# Side-chain swaps in a minibinder against Endonuclease V

The target is Endonuclease V from Pseudomonadota, possibly a single domain of the protein.

Target sequence: MILAIDVAYSGTSAQVAGGIFDAWEATDLFKQYRISLDHIMDYESGQFYKRELPCIQALLAQITEHINMIIIDGYVHLGNEQKAGLGQYLYEALMLKVPVIGVAKNQFTGTPKDCEILRGQSLQPLYISAIGIELELAKQYVKSMYGKYRIPKLLKDVDRLSKMP

Starting minibinder sequence: MKFSDEELRAIANIVSWGRAMIKGGHENIFMSILRGVSKEVAEFAKKLAFMSNEELKEYLEKHNITKYFKKYLEQQ

This is the structural model for those sequences.
């Protein structure tokens, strides 16, 4: 099963959403998870993974299905120097190592061109990064996801779930 | 042991992630997770999550529940 995760913050609170699906071209989530967390502390710029990683861990504590791949809204590696991003810290924190794919909507400074994919009629790319799986395969998977727009339908569904009251 | 096989598998998952959160300074997030489970499960999970590594290993062996935590212990 593939797990897509997204986190939405409001004040000192966070909502963490997880969507599980069984095929890259799936049109609907197999199962949904959401957890609400309070007293989330802010971190300095460049260290925001310290805020988001424990939120993701809290969601993972609730999931009982066998997950063999994880997608996050963000980067595994950052910029042309490929510094550790949220996805790399998540991968290192996993109790059972599985591939992590980062799908970022905005370019981080210096992101290599080979991270980019185009979907639908959009001229604005998605920025793909990966650990535990080859980058080109990760790009092919995300490009194949269901939907006619820049952002795959299921990733929009998880984003929406994280933002619902 | 008072918990079912299914409950002990869920507890092992919660405790293992909880210990990682506590080590990372996110005890408050672990407590938020515990509010979503039964009082009995929450008390047991909290007890195990705050043990030292040595205390936990000894406890699991004494109560013959190491098998539920084995995959998490192997990952270290």
């Amino acid at each position: 099963m593939i797990l897509a995760i997204d986190v939405a913050y409001s004040g000192t609170s966070a909502q963490v959403a997880g969507g599980i699906f069984d095929a890259w071209e799936a049109t609907d989530l197999f199962k949904q998870y959401r957890i609400s967390l309070d007293h989330i502390m802010d971190y300095e710029s460049g260290q925001f993974y310290k805020r988001e990683l424990p939120c993701i861990q809290a969601l993972l504590a609730q999931i009982t299905e066998h997950i063999n791949m994880i997608i996050i809204d963000g980067y595994v590696h950052l910029g042309n120097e490929q510094k550790a991003g949220l996805g790399q810290y998540l991968y290192e924190a996993l109790m059972l190592k599985v591939p992590v794919i980062g799908v970022a909507k905005n370019q981080f400074t210096g992101t290599p061109k080979d991270c980019e994919i185009l979907r639908g009629q959009s001229l604005q790319p998605l920025y793909i990064s990966a650990i535990g799986i080859e980058l080109e395969l990760a790009k092919q998977y995300v490009k194949s996801m269901y939907g006619k727009y820049r952002i795959p339908k299921l990733l929009k569904d998880v984003d929406r779930l994280s933002k619902m009251p | 042991m008072k918990f079912s096989d299914e409950e002990l598998r869920a507890i092992a998952n919660i405790v293992s992630w909880g210990r990682a959160m506590i080590k990372g300074g996110h005890e408050n997030i672990f407590m938020s997770i515990l509010r979503g489970v039964s009082k009995e499960v929450a008390e047991f999970a909290k007890k195990l999550a705050f043990m030292s590594n040595e205390e936990l290993k000894e406890y699991l062996e004494k109560h013959n529940i190491t098998k539920y935590f084995k995959k998490y212990l192997e990952q270290q």

All structures and changes in binding described here are computational predictions that no measurement has confirmed.

## Beside the target's Met95 and Leu96

What does Lys71Asn do in helix 5 of the starting binder?

Result: The mutant is a far better predicted binder and becomes the parent, the design on which further swaps are made. The binder's Lys71 rests against target Leu96, whereas Asn71 only grazes target Met95 and Leu96. The binder's Gln75 also loses its contact with that leucine. Added contact therefore does not explain the gain, and one inference is that a long, positively charged side chain is unwelcome here.

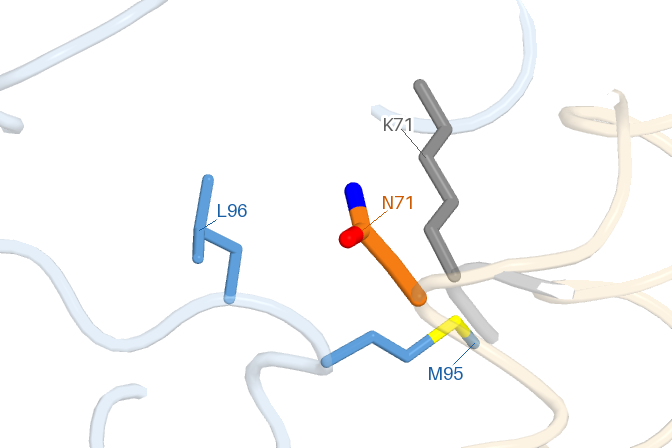
Lys71Asn beside target Met95 and Leu96, with the old side chain in gray, the new one in orange and the target's residues in blue. Here and below, any dashes link polar atoms that lie close in one sampled model; some don't hold up in repeat predictions, and the text doesn't count them.

How does Ser16Ile fare, replacing a small polar side chain in helix 1 with a hydrophobic one?

Result: It ranks far worse, and the parent keeps Ser16. Both side chains lie against target Met95, and in the mutant the binder's Gln75 gains a hydrogen bond to that methionine's backbone. These contacts do not account for the loss, though the branched isoleucine may be too bulky for the space.

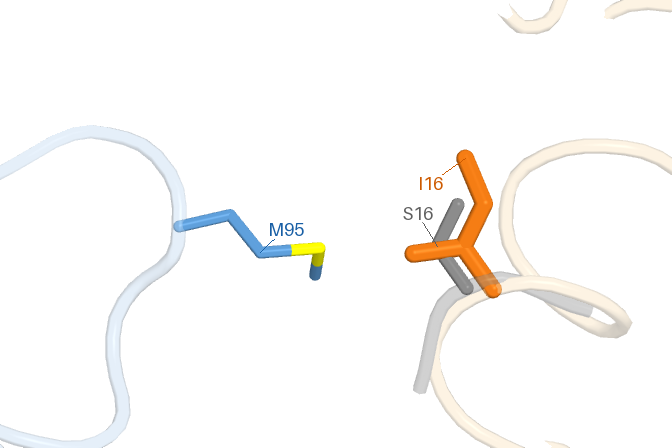
Ser16Ile next to target Met95.

## The strand at the target's Leu37 and Asp38

What happens with Ser32Gln, which lengthens a polar side chain in helix 2?

Result: Predicted affinity rises sharply, and this mutant is the new parent. The binder's Ser32 hardly reaches target Leu37. Gln32 lies along target Leu37 and Asp38 and forms a hydrogen bond to the Asp38 backbone. Glutamine probably suits this strand because its methylene groups can cover the surface while carrying the amide out to the main chain.

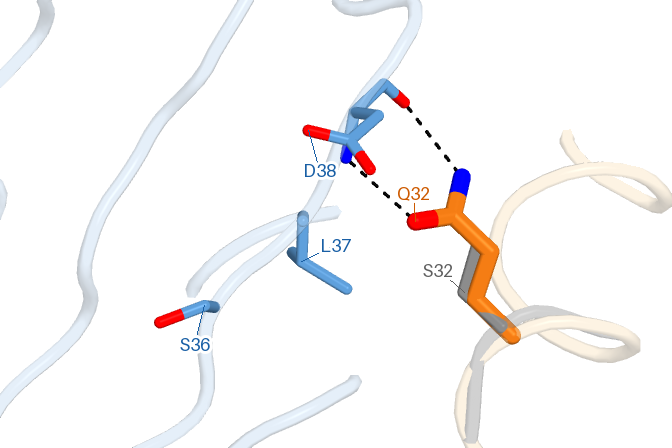
Ser32Gln with target Ser36, Leu37 and Asp38.

## Around the ends of the target's helices

Does a positive charge in helix 5, introduced by Gln75Arg, change the picture?

Result: The ranking is about the same, so Gln75 stays. Like the glutamine, the binder's Arg75 hydrogen-bonds to the backbone of target Glu92 and Leu94 and contacts target Met95. Its charge comes close to the like charge of target Lys97, with no evident net cost. Either long polar side chain seems able to do the job.

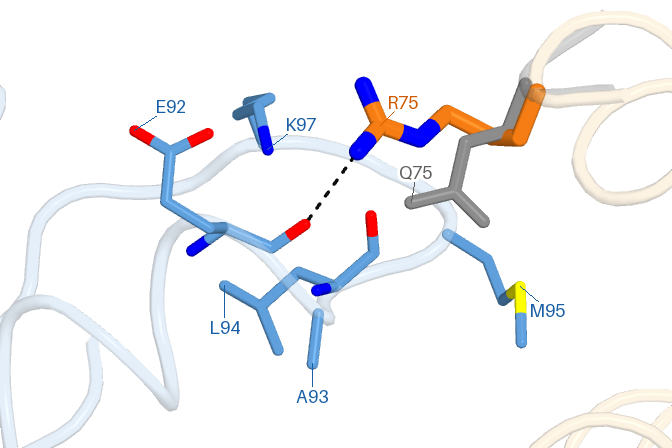
Gln75Arg with target Glu92, Leu94, Met95 and Lys97.

What about Asn13Glu, which trades an amide in helix 1 for a longer acid?

Result: The predicted effect is strongly negative, and the swap is dropped. In the parent, Asn13 sits against target Ala61 and hydrogen-bonds to the backbone of target Leu60, Ala61 and Ile63. The mutant cannot be placed reliably on the target, so its contacts are unknown. An asparagine amide can donate hydrogen bonds to the carbonyls exposed at the end of a helix. A glutamate carboxylate cannot, which may explain the loss.

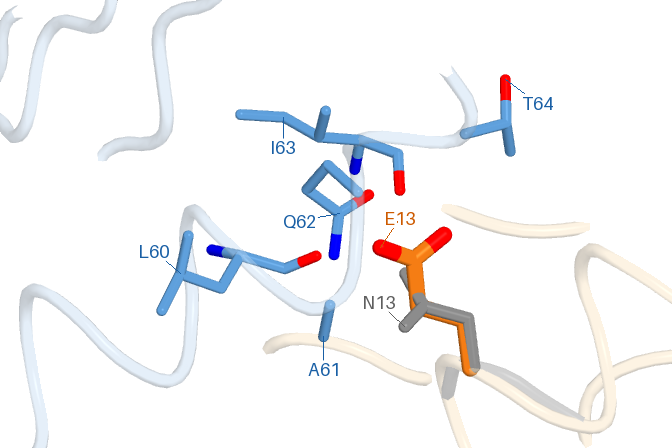
Asn13Glu laid onto the parent's pose, near target Leu60, Ala61 and Ile63.

How do the larger rings of Ile33His/Tyr72Trp, in helices 2 and 5, compare with the parent's side chains?

Result: This is a far poorer predicted binder, and neither swap is kept. The parent's Ile33 touches target Ile35 and Ala58, while its Tyr72 meets target Met95. No dependable binding arrangement emerges for the mutant. Histidine may be too polar for its hydrophobic neighbors, or tryptophan too large, but the two effects cannot be separated.

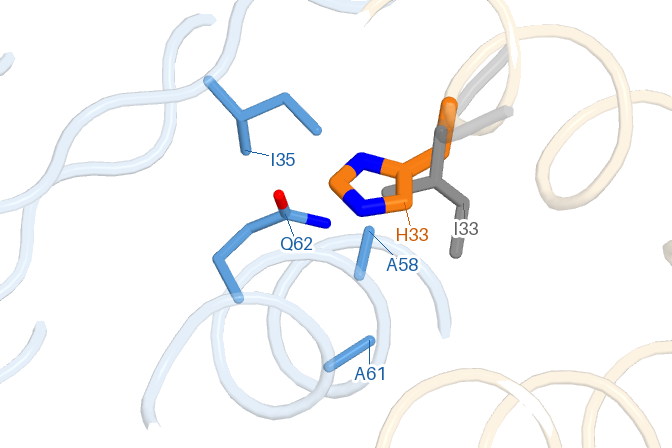
Ile33His laid onto the parent's pose, with target Ile35, Ala58, Ala61 and Gln62.

## The surface spanning the target's Leu60 and Met95

What follows from Trp17Tyr/Asn71Lys, a smaller ring in helix 1 together with the starting lysine in helix 5?

Result: Predicted affinity falls, leaving the parent in place. The binder's Trp17 spans target Gln57, Leu60, Ala61, Ala93, Leu94 and Met95. Tyr17 gives up Ala93 and Leu94 from that set but adds a hydrogen bond to the Met95 backbone. Asn71, which in this parent touches target Met95, gives way to a lysine against target Leu96. The binder's Gln75 also trades its backbone bond at target Glu92 for one at Met95. This mutant alone cannot show which swap is responsible.

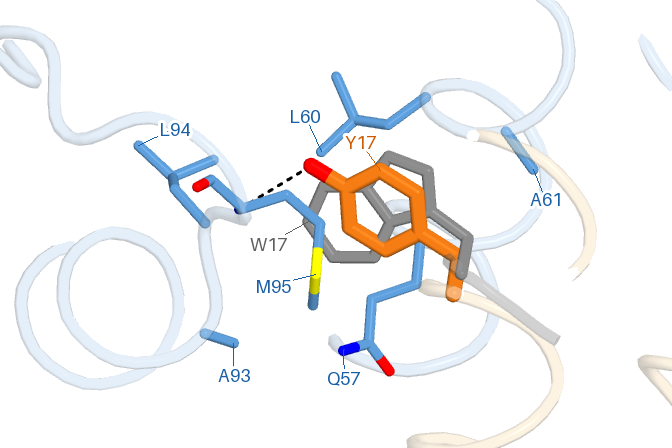
Trp17Tyr in the double mutant, with target Gln57, Leu60, Ala61, Ala93, Leu94 and Met95.

How does Asn71Asp behave, with nearly the same shape and a negative charge?

Result: The predicted effect is neutral, and Asn71 is retained. Either side chain rests on target Met95. The amide is evidently dispensable here, which fits the idea that the earlier gain comes from removing lysine's length or positive charge.

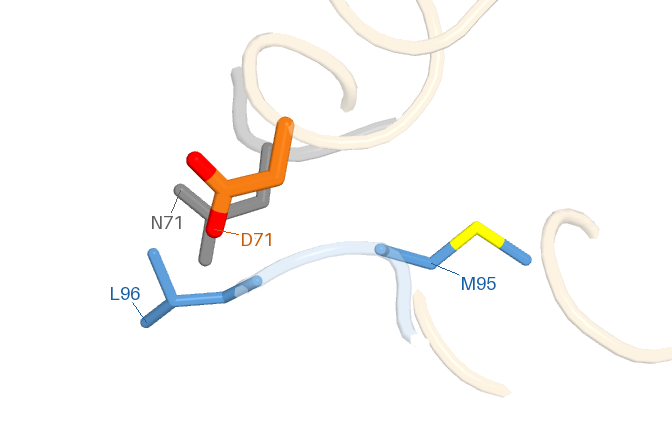
Asn71Asp beside target Met95 and Leu96.

And what does Trp17Tyr do by itself?

Result: It ranks about level with the parent, which keeps Trp17. The binder's Tyr17 again loses target Ala93 and Leu94 and bonds to the target's Met95 backbone, perhaps offsetting the smaller ring. Elsewhere in the binder, Gln75 makes the same exchange of backbone partners, and Asn71 loses touch with target Met95. Since tyrosine alone costs little or nothing, Asn71Lys is the likely cause of the fall in Trp17Tyr/Asn71Lys.

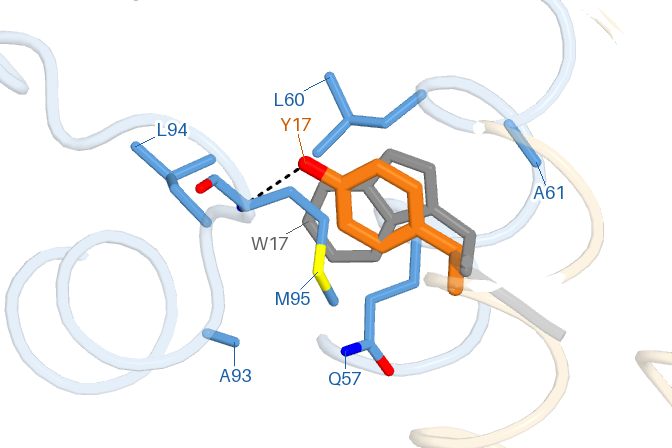
Trp17Tyr alone, with target Gln57, Leu60, Ala61, Ala93, Leu94 and Met95.

## Where the binder meets the target's backbone

What is the effect of Gln32Ile, which offers the target's Leu37 a hydrophobic neighbor?

Result: Predicted affinity falls steeply, so Gln32 remains. The modelled complex is too uncertain to read contacts from. Isoleucine has no side-chain group that could reproduce the glutamine's hydrogen bond to target Asp38, suggesting that hydrophobic character alone is not enough at this strand.

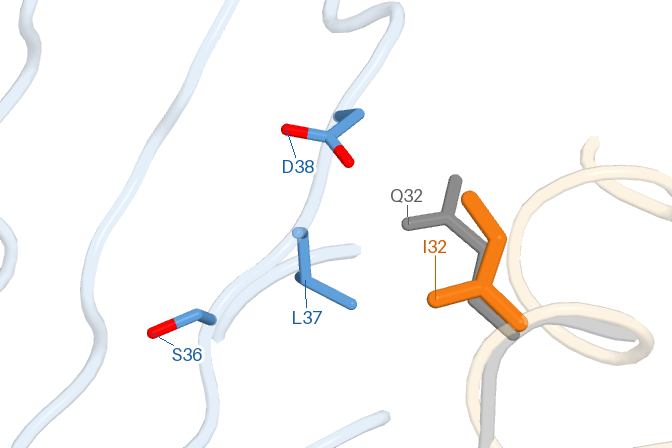
Gln32Ile laid onto the parent's pose, beside target Ser36, Leu37 and Asp38.

How does Asn13Glu/Asn28Gln rank, with longer side chains in both helix 1 and helix 2?

Result: It ranks far worse and is set aside. In the parent, Asn13 bonds to the target backbone around Ala61, and Asn28 to the backbone of target His39. The mutant has no trustworthy position on the target. Asn13Glu gives a similar outcome alone, so little can be learned about Gln28.

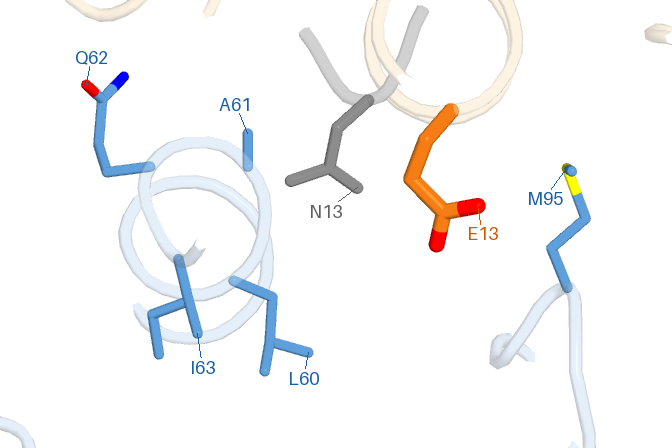
Asn13Glu in the double mutant, with target Leu60, Ala61, Gln62, Ile63 and Met95.

What happens with Gln32Tyr, which brings a ring and a hydroxyl to helix 2?

Result: The mutant is a much poorer predicted binder, and the parent stands. Where the binder's Gln32 fits against target Leu37 and Asp38, the tyrosine version yields no reliable complex. Tyrosine can form hydrogen bonds, but its rigid ring may hold the hydroxyl in an unsuitable place. Taken with serine and isoleucine, it suggests that this position needs reach, flexibility and a polar tip together.

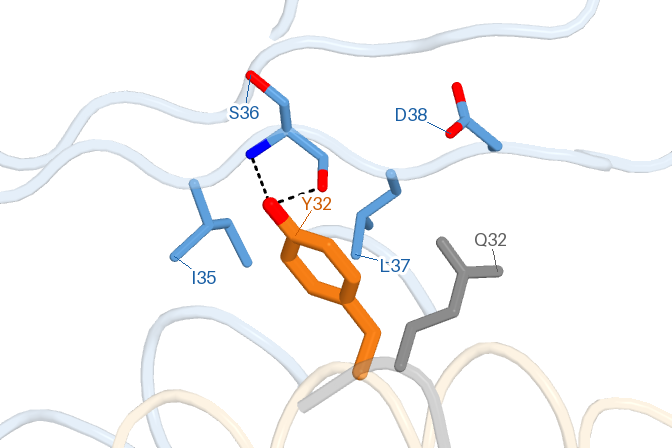
Gln32Tyr with target Ile35, Ser36, Leu37 and Asp38.

How does a short, branched side chain fare in helix 5, as in Gln75Val?

Result: The predicted effect is negative, and Gln75 is kept. The binder's Val75 only brushes target Met95 and cannot make the glutamine's bonds to the backbone of target Glu92 and Leu94. The binder's Asn71 also loses its contact with the methionine. Because arginine preserves those bonds and holds its rank, length and hydrogen bonding are probably what valine lacks.

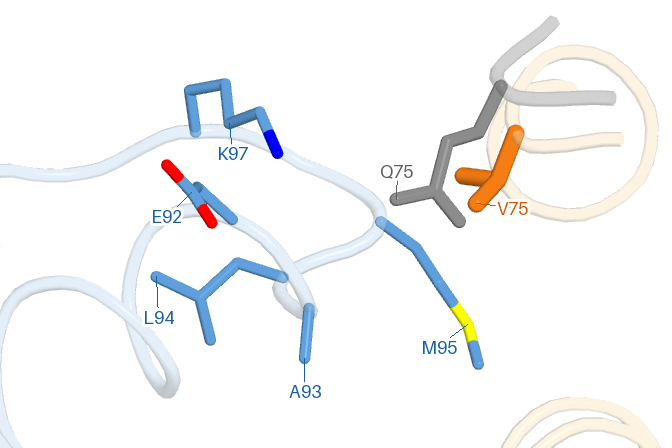
Gln75Val with target Glu92, Leu94, Met95 and Lys97.

What comes of Asn28Asp/Asn71Val, an acid in helix 2 paired with a hydrophobic residue in helix 5?

Result: The pair ranks worse and is not carried forward. The binder's Asp28 loses the hydrogen bond to target His39 and scarcely meets that residue. Its Val71 leaves target Met95 for a faint contact with Leu96, and its Gln75 switches a backbone bond from target Glu92 to Met95. Losing the amide donor at position 28 is a plausible cause, but neither swap is tested alone.

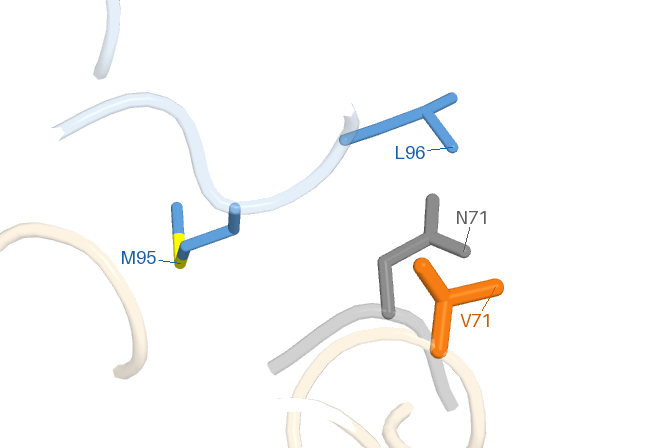
Asn71Val beside target Met95 and Leu96.

## Along the helix from the target's Pro54 to Ala61

What does Asn13Val/Ile29Leu do, making a helix 1 position hydrophobic and moving a side-chain branch in helix 2?

Result: Predicted affinity falls a long way, and the parent is unchanged. The binder's Val13 touches target Ala61 and Thr64 but makes none of the asparagine's backbone bonds. Its Leu29 keeps the isoleucine's partners, target Leu37, Ile40 and Pro54.

Other binder residues shift too. Asn28 loses its bond to target His39, Trp17 loses target Ala93, and Asn71 moves from target Met95 to Leu96. Ile33 gains a contact with target Ala61, and Gln75 a bond to the target's Met95 backbone. The missing bonds at position 13 are the likeliest explanation, in line with Asn13Glu, although Leu29 may contribute.

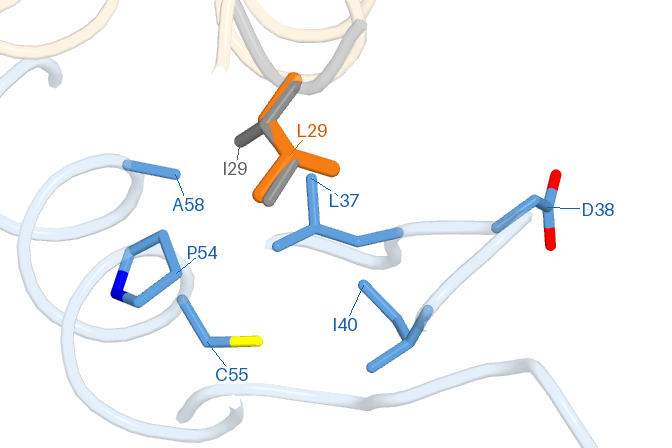
Ile29Leu with target Leu37, Ile40, Pro54 and Ala58.

How does Met21Leu/Ile33Val compare, with shorter hydrophobic side chains in helices 1 and 2?

Result: It is a better predicted binder and becomes the parent. In the previous parent, Met21 contacts target Gln57, whereas Leu21 reaches target Pro54 as well. The binder's Val33 keeps target Ala58 but gives up the isoleucine's contact with target Ile35. Leucine may fit this helix more snugly while having less flexibility to lose, but the gain can be assigned only to the pair.

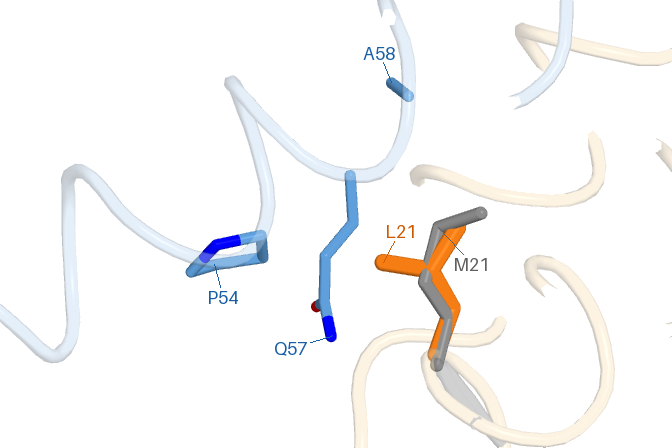
Met21Leu with target Pro54, Gln57 and Ala58.

## The whole interface

The best design overall carries Met21Leu/Ser32Gln/Ile33Val/Lys71Asn. It ranks far better than the start, and its interface is predicted with confidence.

Final sequence: MKFSDEELRAIANIVSWGRALIKGGHENIFMQVLRGVSKEVAEFAKKLAFMSNEELKEYLEKHNITKYFKNYLEQQ

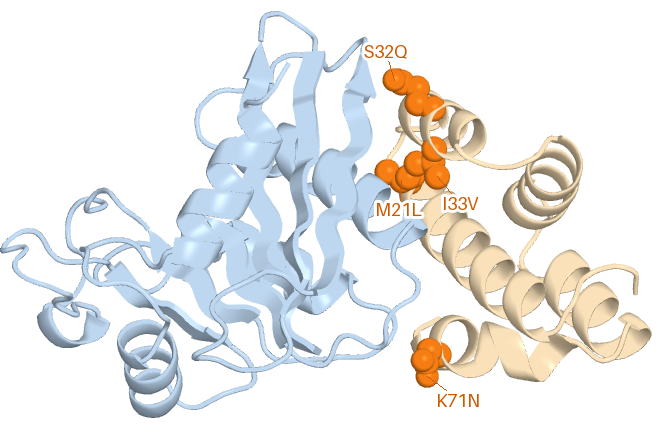
The whole final complex, with the target in pale blue, the binder in pale orange and the side chains that differ from the start as orange spheres.

The predictions favor a binder whose polar side chains reach the target's backbone. Binder Asn13 bonds to target Leu60, Ala61 and Ile63, and binder Gln32 to target Asp38, and every design tried with another residue at either position ranks far below its counterpart. Binder position 75 favors a long hydrogen-bond donor, glutamine or arginine, for target Glu92 and Leu94. The binder's Asn28, bonded to target His39, also seems worth keeping, although it is only ever changed alongside another residue.

Between these bonds, the favored contacts are largely hydrophobic. An aromatic residue at binder position 17, tryptophan or tyrosine, bridges target Leu60 and Met95, with binder Tyr72 also against the methionine. Compact Leu21 and Val33 are favored as a pair, joining the binder's His26 and Ile29 around target Pro54 and Ala58. Beside target Met95, small polar side chains do well: serine at binder position 16, and asparagine or aspartate at 71.

The predictions argue against giving the binder glutamate at 13, isoleucine at 16, lysine at 71 or valine at 75, and against serine, isoleucine or tyrosine at 32. They also disfavor Ile33His/Tyr72Trp, Asn28Asp/Asn71Val and Asn13Val/Ile29Leu, each judged only as a pair.